# Binding the glycine-rich loops of a DUF4240 domain-containing protein

A surface rich in glycine loops offers few side chains to grip. A binder must pair with exposed backbone groups, in competition with water, while covering whatever nonpolar surface is available. The site examined here, on a DUF4240 domain-containing protein, posed this problem to a 63-residue helical minibinder.

Target sequence: MDTEDWWDIVERARGAAGDRADDRDPPDDPLPDRLTEVLAARRPTEIVDFSVKAIEVAAAAYRWPLWKAAYLIEGGCGDDGFRDFRDGLILLGRETFTRAVADPDSLAELPVVVRMSGGSGWIGYESLSGPTAEAYRGITGETESLDTAVEAALAGRTDPVQPSGDDWDAEDDDEMRRRLPRLAALFLS

Starting binder: SYKEWHRMRQYLDKVKGLLTNDELYQLKLFLHEKVTAFVAADGDVEDFDFDAAYEEFLEELAQ

Predicted complex (target, then binder):
Amino acid sequence: MDTEDWWDIVERARGAAGDRADDRDPPDDPLPDRLTEVLAARRPTEIVDFSVKAIEVAAAAYRWPLWKAAYLIEGGCGDDGFRDFRDGLILLGRETFTRAVADPDSLAELPVVVRMSGGSGWIGYESLSGPTAEAYRGITGETESLDTAVEAALAGRTDPVQPSGDDWDAEDDDEMRRRLPRLAALFLS
Amino acid sequence: SYKEWHRMRQYLDKVKGLLTNDELYQLKLFLHEKVTAFVAADGDVEDFDFDAAYEEFLEELAQ
Repeated sequence: MDTEDWWDIVERARGAAGDRADDRDPPDDPLPDRLTEVLAARRPTEIVDFSVKAIEVAAAAYRWPLWKAAYLIEGGCGDDGFRDFRDGLILLGRETFTRAVADPDSLAELPVVVRMSGGSGWIGYESLSGPTAEAYRGITGETESLDTAVEAALAGRTDPVQPSGDDWDAEDDDEMRRRLPRLAALFLS
Repeated sequence: SYKEWHRMRQYLDKVKGLLTNDELYQLKLFLHEKVTAFVAADGDVEDFDFDAAYEEFLEELAQ
């Protein structure tokens, strides 16, 4: 599945969620169910390909400056938290995802990020893998062959050992204010 | 503040496996309200009783 076809699936789900595509407020967030519905119209092999491509797209966002932004936004962020955060950025759409990877401080402009600084909303809510598994189970009656096929498609791939880009101490507030001034104003003030 | 959010996030991570995703988000909102009120009353988040708040949440959830 190429990158354009993959983003078309994500953007169809977002279009089906309409004005609420960016709310990201579980349990009332409609976007996961819209993604399930879009994927449920696909063949099982296409759902496998979607899952494999999601891992590749998330790997492109494996960058230190973005992880530091996730650290501020999510109140701390380990490996699993950063994976969930990158999946959450995917669901905010191609333009937002691409801008965040290049300029993580731009996330301060997002209404959901402003809401998270006030205690509501959740970008890092697990909302990509669940819909994919649900769509697959709805067609096939199980998810074990999905997990097996995804694992097989990723076999022999070498994941990056470390994130790309400049690293700094996430607990150094002065460095956070210097590197990510807009996000720090929301979360460190 | 960030310190308050960090403490709440540590607790959410501690109990993540015991709740559905929807329940976990409801707990996030519940804790945010409780911690905000506690700090507004001159409490230090380091002294906030997250376990007691969690038990209160579970009692409300069961209703």

Every judgement of binding came from a predicted interface, so structures and outcomes alike were computed rather than measured.

In the starting model, the binder's first helix lay against target residues Tyr71 to Gly76, while its second met the target loops around Pro27 and Trp122. Each candidate carried one replacement in the binder and was compared with the parent, the best design up to that point. Only replacements that ranked above the parent were carried forward.

## 1. Aspartate in place of Glu46

With aspartate in place of Glu46, the candidate underperformed the starting design in silico. This loop residue had no persistent contact with the target, and the replacement shortened it without changing its charge. The candidate could not be placed reliably on the target, and the contacts offered no explanation.

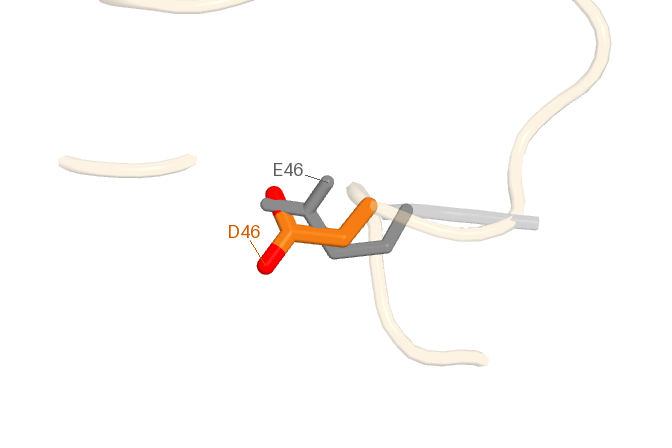
Aspartate (orange) in place of Glu46 (gray), with no target residue (blue in other close-ups) near enough to draw. Dashes in these pictures mark polar contacts in a single prediction; only those that persist from model to model count as bonds in the text.

## 2. Glutamate in place of Leu18

Glutamate in place of Leu18 was predicted to boost binding greatly, and this candidate became the parent. Neither side chain at this first-helix position steadily touched the target. Elsewhere, however, binder Tyr2 gained packing against target Phe187, and binder Arg9 and Leu12 against target Trp122. Exchanging a nonpolar residue for a charged one may therefore have acted indirectly, by adjusting how the helix sat.

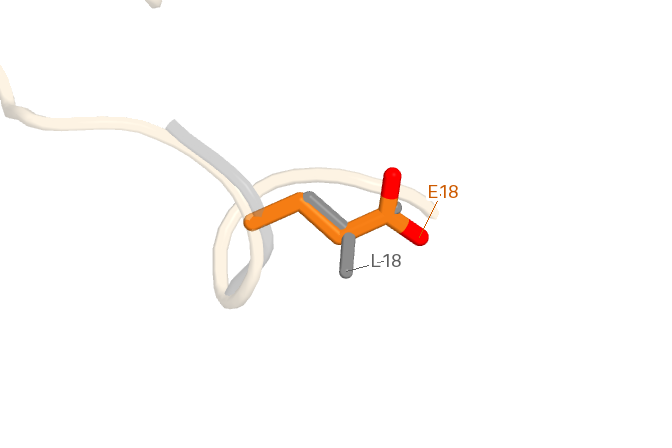
Glutamate in place of Leu18, with no target residue close enough to show.

## 3. Isoleucine in place of Tyr2

Isoleucine in place of Tyr2 was predicted to impair binding severely. At the start of the first helix, the tyrosine had hydrogen-bonded to the backbone of target Tyr71 and Gly76 and nestled against Tyr71, Leu72, Gly75, Phe187 and Leu188. The candidate gave no dependable complex. Isoleucine is nonpolar but has neither ring nor hydroxyl, suggesting that hydrophobicity alone was insufficient.

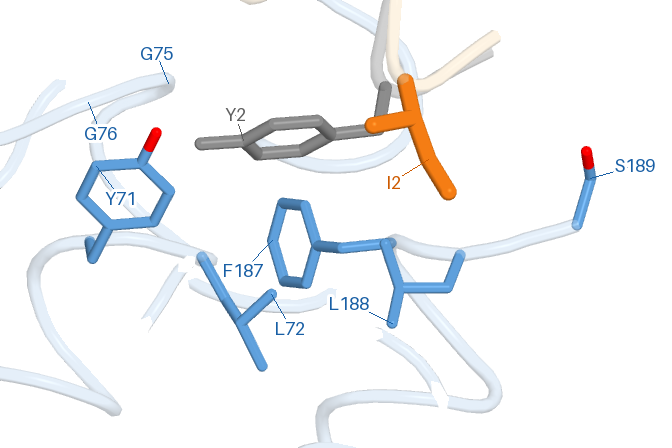
Isoleucine in place of Tyr2, overlaid on the parent's pose near target Tyr71, Leu72, Gly76 and Phe187.

## 4. Aspartate in place of His6

The candidate with aspartate in place of His6 underperformed by a wide margin in silico. From the first helix, histidine had hydrogen-bonded to the backbone of target Gly75. The new arrangement was uncertain, but a shorter, negatively charged side chain that cannot donate a hydrogen bond would plausibly be a poor partner for exposed carbonyls.

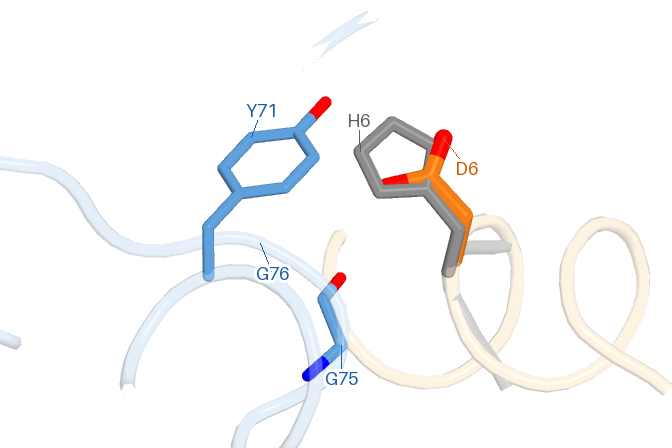
Aspartate in place of His6, superimposed on the parent's pose beside target Tyr71, Gly75 and Gly76.

## 5. Glutamine in place of Leu29

Glutamine in place of Leu29 was predicted to diminish binding sharply. This second-helix leucine had rested against target Ser120, and without it the binder found no well-defined position. An amide costs more to remove from water than a hydrocarbon does, which may explain why leucine was preferred even beside a polar residue.

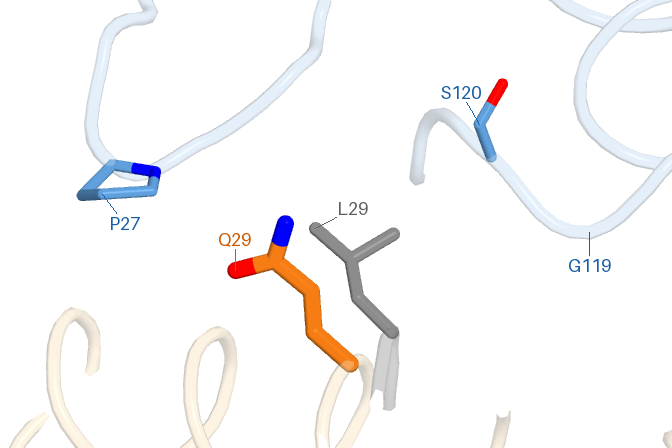
Glutamine in place of Leu29, with target Pro27, Gly119 and Ser120.

## 6. Lysine in place of Tyr2

With lysine in place of Tyr2, the candidate greatly underperformed the parent in silico, and its contacts could not be assigned with confidence. Lysine can donate hydrogen bonds, but its flexible, charged chain probably substituted poorly for a ring lying against target Leu72 and Phe187. Together with the isoleucine result, this suggested a need for broad packing and hydrogen bonding in the same residue.

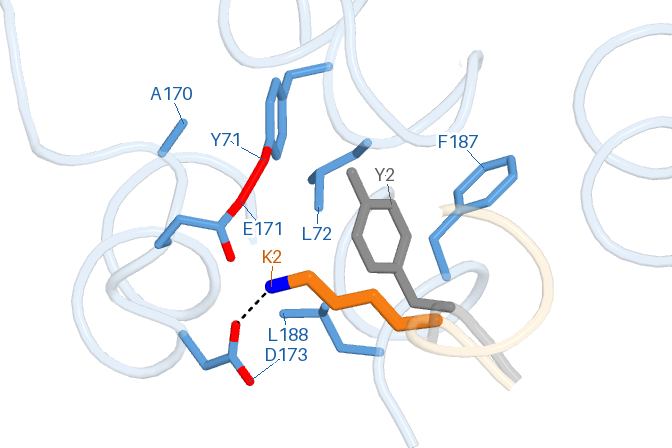
Lysine in place of Tyr2, with target Tyr71, Leu72, Glu171, Asp173 and Phe187.

## 7. Phenylalanine in place of Lys28

Phenylalanine in place of Lys28 was predicted to impair binding greatly. The second-helix lysine had lain against target Trp122 and hydrogen-bonded to the backbone of Gly119 and Gly121. No reliable binding mode emerged for the candidate. A phenyl ring could in principle pack against tryptophan, but it is bulkier and offers backbone carbonyls no donor, either of which may have mattered.

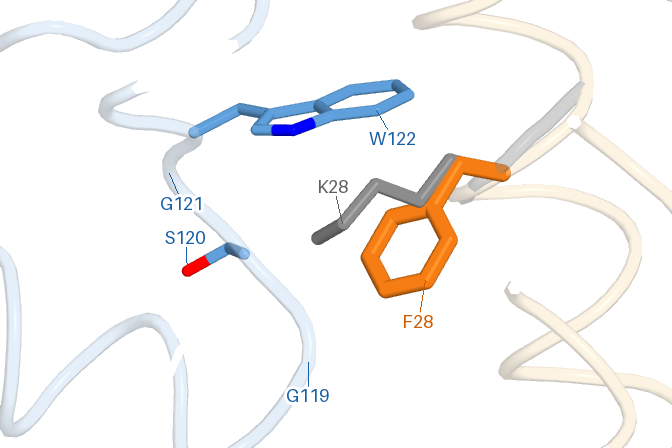
Phenylalanine in place of Lys28, laid onto the parent's pose by target Gly119, Ser120, Gly121 and Trp122.

## 8. Arginine in place of Trp5

Arginine in place of Trp5 was predicted to diminish binding. The first-helix tryptophan had hydrogen-bonded to the backbone of target Ile73 and packed against Glu74, Gly75 and Phe187. Arginine kept all but the Glu74 contact and added a hydrogen bond to the Leu72 backbone. However, binder Tyr2 lost its packing with target Phe187, as did binder Arg9 and Leu12 with target Trp122. The added bond apparently did not compensate for a less snugly seated helix.

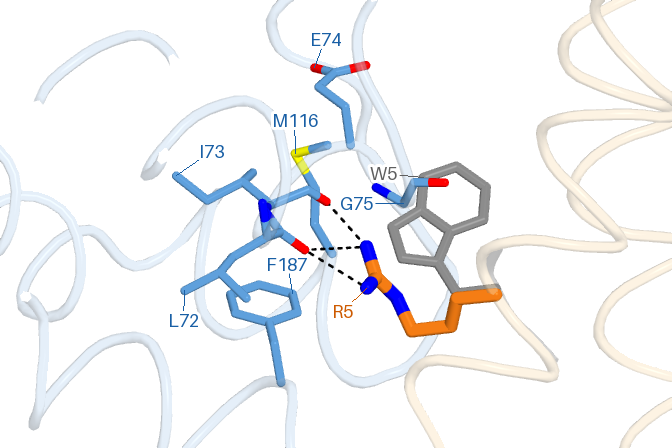
Arginine in place of Trp5, with target Leu72, Ile73, Glu74, Gly75 and Phe187.

## 9. Histidine in place of Arg9

The candidate carrying histidine in place of Arg9 underperformed heavily in silico. From the first helix, arginine had formed a salt bridge with target Glu74, hydrogen-bonded to its backbone, and packed against Glu74, Gly75 and Trp122. The new complex was too uncertain to interpret, but histidine, shorter and mostly neutral, probably could not reproduce that pairing.

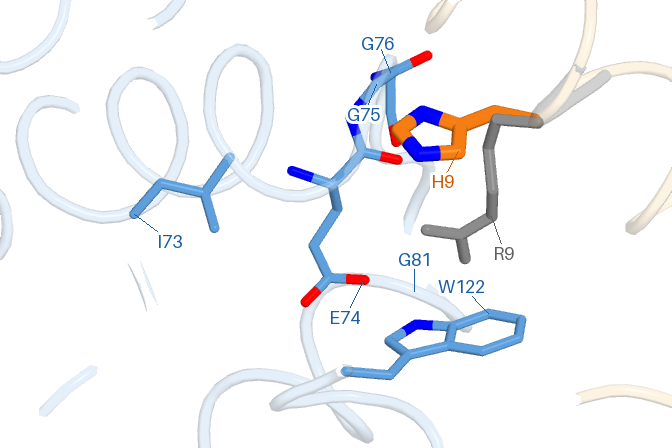
Histidine in place of Arg9, overlaid on the parent's pose near target Glu74, Gly75 and Trp122.

## 10. Arginine in place of Tyr25

Arginine in place of Tyr25 was predicted to impair binding severely. This second-helix tyrosine had bridged target loops, hydrogen-bonding to Asp25 and the Gly121 backbone while contacting Pro26, Pro27, Gly121 and Trp122. Although arginine might have paired with Asp25, no convincing complex resulted, suggesting that a complementary charge could not replace the ring's fit.

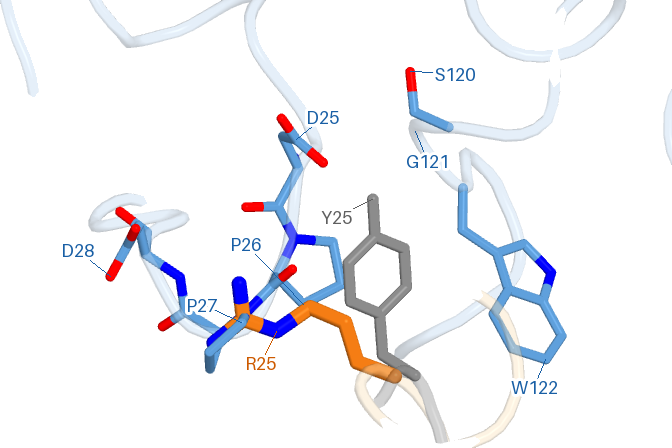
Arginine in place of Tyr25, superimposed on the parent's pose among target Asp25, Pro26, Pro27, Gly121 and Trp122.

## 11. Valine in place of Leu24

With valine in place of Leu24, the candidate underperformed greatly in silico. Leucine had reached from the second helix to target Trp122, whereas the candidate's placement was unresolved. Valine is shorter and less favorable in helices, so it may have compromised both the contact and its supporting structure.

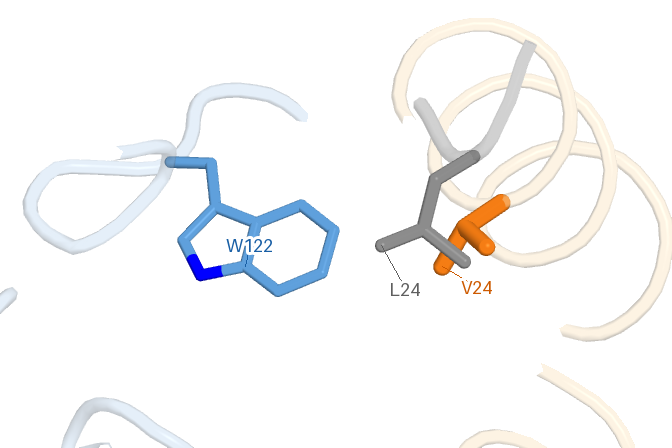
Valine in place of Leu24, beside target Trp122.

## 12. Glutamate in place of Tyr25

Glutamate in place of Tyr25 was predicted to diminish binding sharply, and no trustworthy arrangement was obtained. The replacement removed the ring between the target's prolines and Trp122 and risked repelling Asp25. Since both charges had fared poorly here, loss of tyrosine's shape and hydroxyl was the simpler shared explanation.

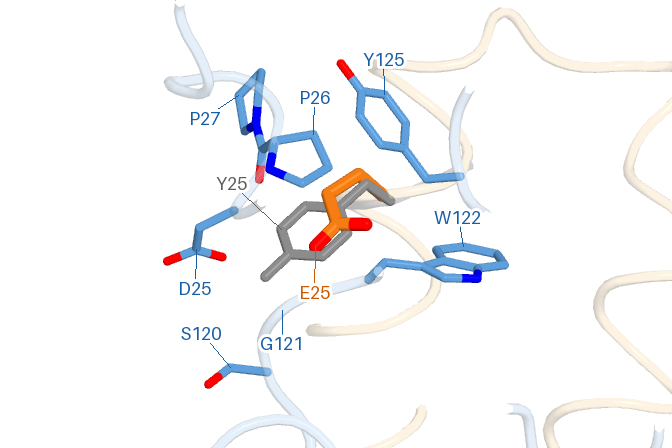
Glutamate in place of Tyr25, laid onto the parent's pose near target Asp25, Pro26, Pro27 and Trp122.

## 13. Methionine in place of Asp22

The candidate with methionine in place of Asp22 underperformed by a large margin in silico and had no reliable position on the target. Aspartate had merely packed against target Pro27, which hardly explained so large an effect. It often stabilizes the beginning of a helix, however, and may have done so for the binder's second helix.

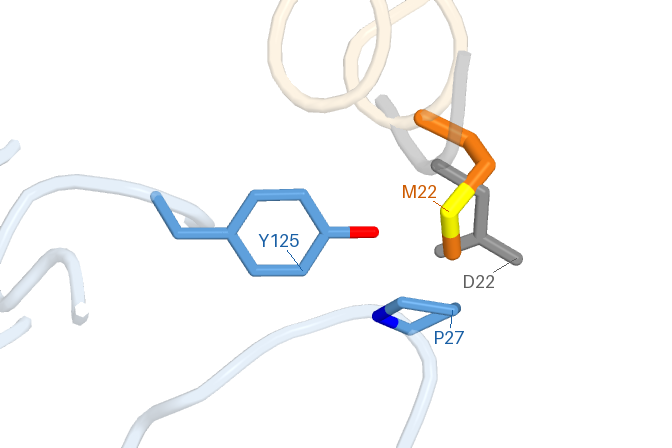
Methionine in place of Asp22, with target Pro27 and Tyr125.

## 14. Glutamate in place of Arg9

Glutamate in place of Arg9 was predicted to impair binding greatly. The interface could not be modelled confidently, but the replacement removed the positive partner of target Glu74 and the donor to its backbone. Repulsion between the carboxylates may have added to that loss.

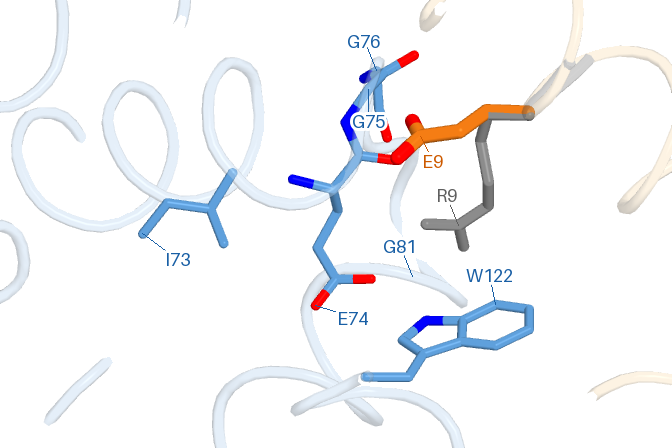
Glutamate in place of Arg9, overlaid on the parent's pose beside target Glu74, Gly75 and Trp122.

## 15. Glutamine in place of Arg9

With glutamine in place of Arg9, the candidate underperformed severely in silico, and its binding mode remained uncertain. Glutamine can donate hydrogen bonds but cannot form a salt bridge with target Glu74. Polarity without arginine's charge and reach thus appeared inadequate.

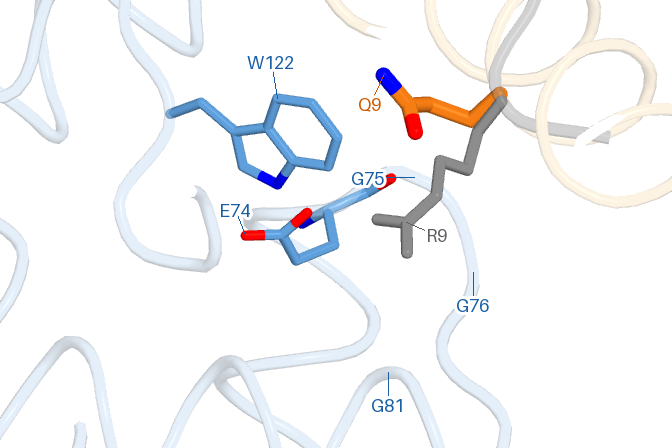
Glutamine in place of Arg9, with target Glu74, Gly75, Gly76 and Trp122.

## 16. Tyrosine in place of Arg9

Tyrosine in place of Arg9 was predicted to diminish binding greatly. Its ring might have covered target Gly75 or Trp122, yet no dependable complex emerged. Histidine, glutamate, glutamine and tyrosine all lack a long, positively charged side chain, pointing to the pairing with target Glu74 as the likely common loss.

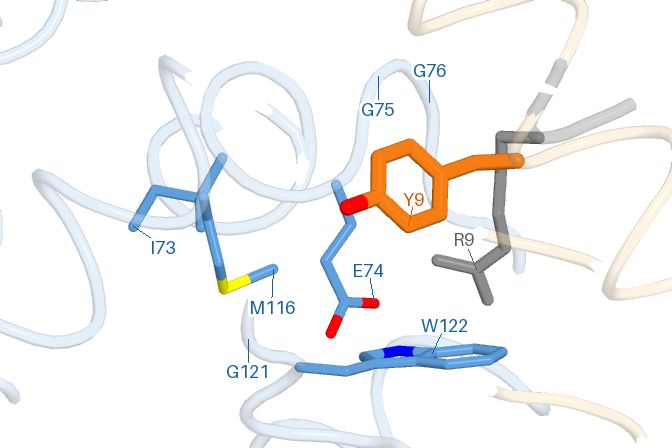
Tyrosine in place of Arg9, with target Glu74, Gly75, Met116 and Trp122.

## 17. Isoleucine in place of Met8

The candidate with isoleucine in place of Met8 outperformed the parent in silico, and the replacement was retained. Neither residue at this first-helix position made lasting contact with the target. Elsewhere, binder Asn21 ceased to pack against target Tyr125, though it hydrogen-bonded to that residue's backbone and to Glu126 in the resulting model. The contacts did not clearly explain the gain, which may have arisen within the binder.

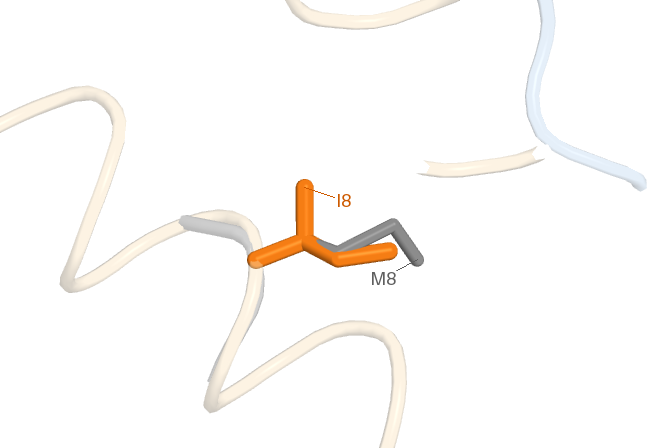
Isoleucine in place of Met8, with no target residue near enough to appear.

## What the target asked of a binder

The best design combined glutamate in place of Leu18 with isoleucine in place of Met8. It far outperformed the starting design in silico, and its interface was predicted with confidence.

Final binder: SYKEWHRIRQYLDKVKGELTNDELYQLKLFLHEKVTAFVAADGDVEDFDFDAAYEEFLEELAQ

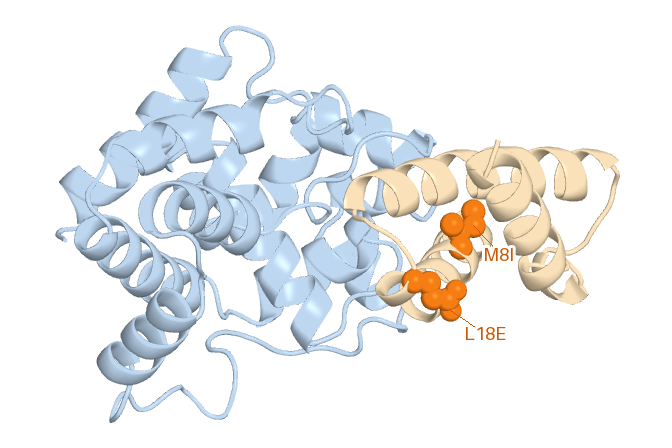
The final complex, with the target pale blue, the binder pale orange, and the replaced side chains, Ile8 and Glu18, as orange spheres.

Both retained replacements lay outside the steady interface, whereas every replacement tried at a contacting position was predicted to impair binding. On the binder's first helix, the predictions favored Tyr2 and Trp5, whose rings combined packing with hydrogen bonds to target backbone, His6 as a partner for the backbone of target Gly75, and the long, cationic Arg9 opposite target Glu74.

On the second helix, they favored Tyr25 between the target's loops, Lys28 as a donor to its backbone, nonpolar Leu24 and Leu29 against target Trp122 and Ser120 respectively, and Asp22 near the helix start. They disfavored exchanging the interface rings for charged or aliphatic residues, removing the positive charge at positions 9 or 28, shortening Leu24, or making position 29 polar. Overall, the models preferred side chains that could hydrogen-bond to exposed backbone while packing closely against the surface around it.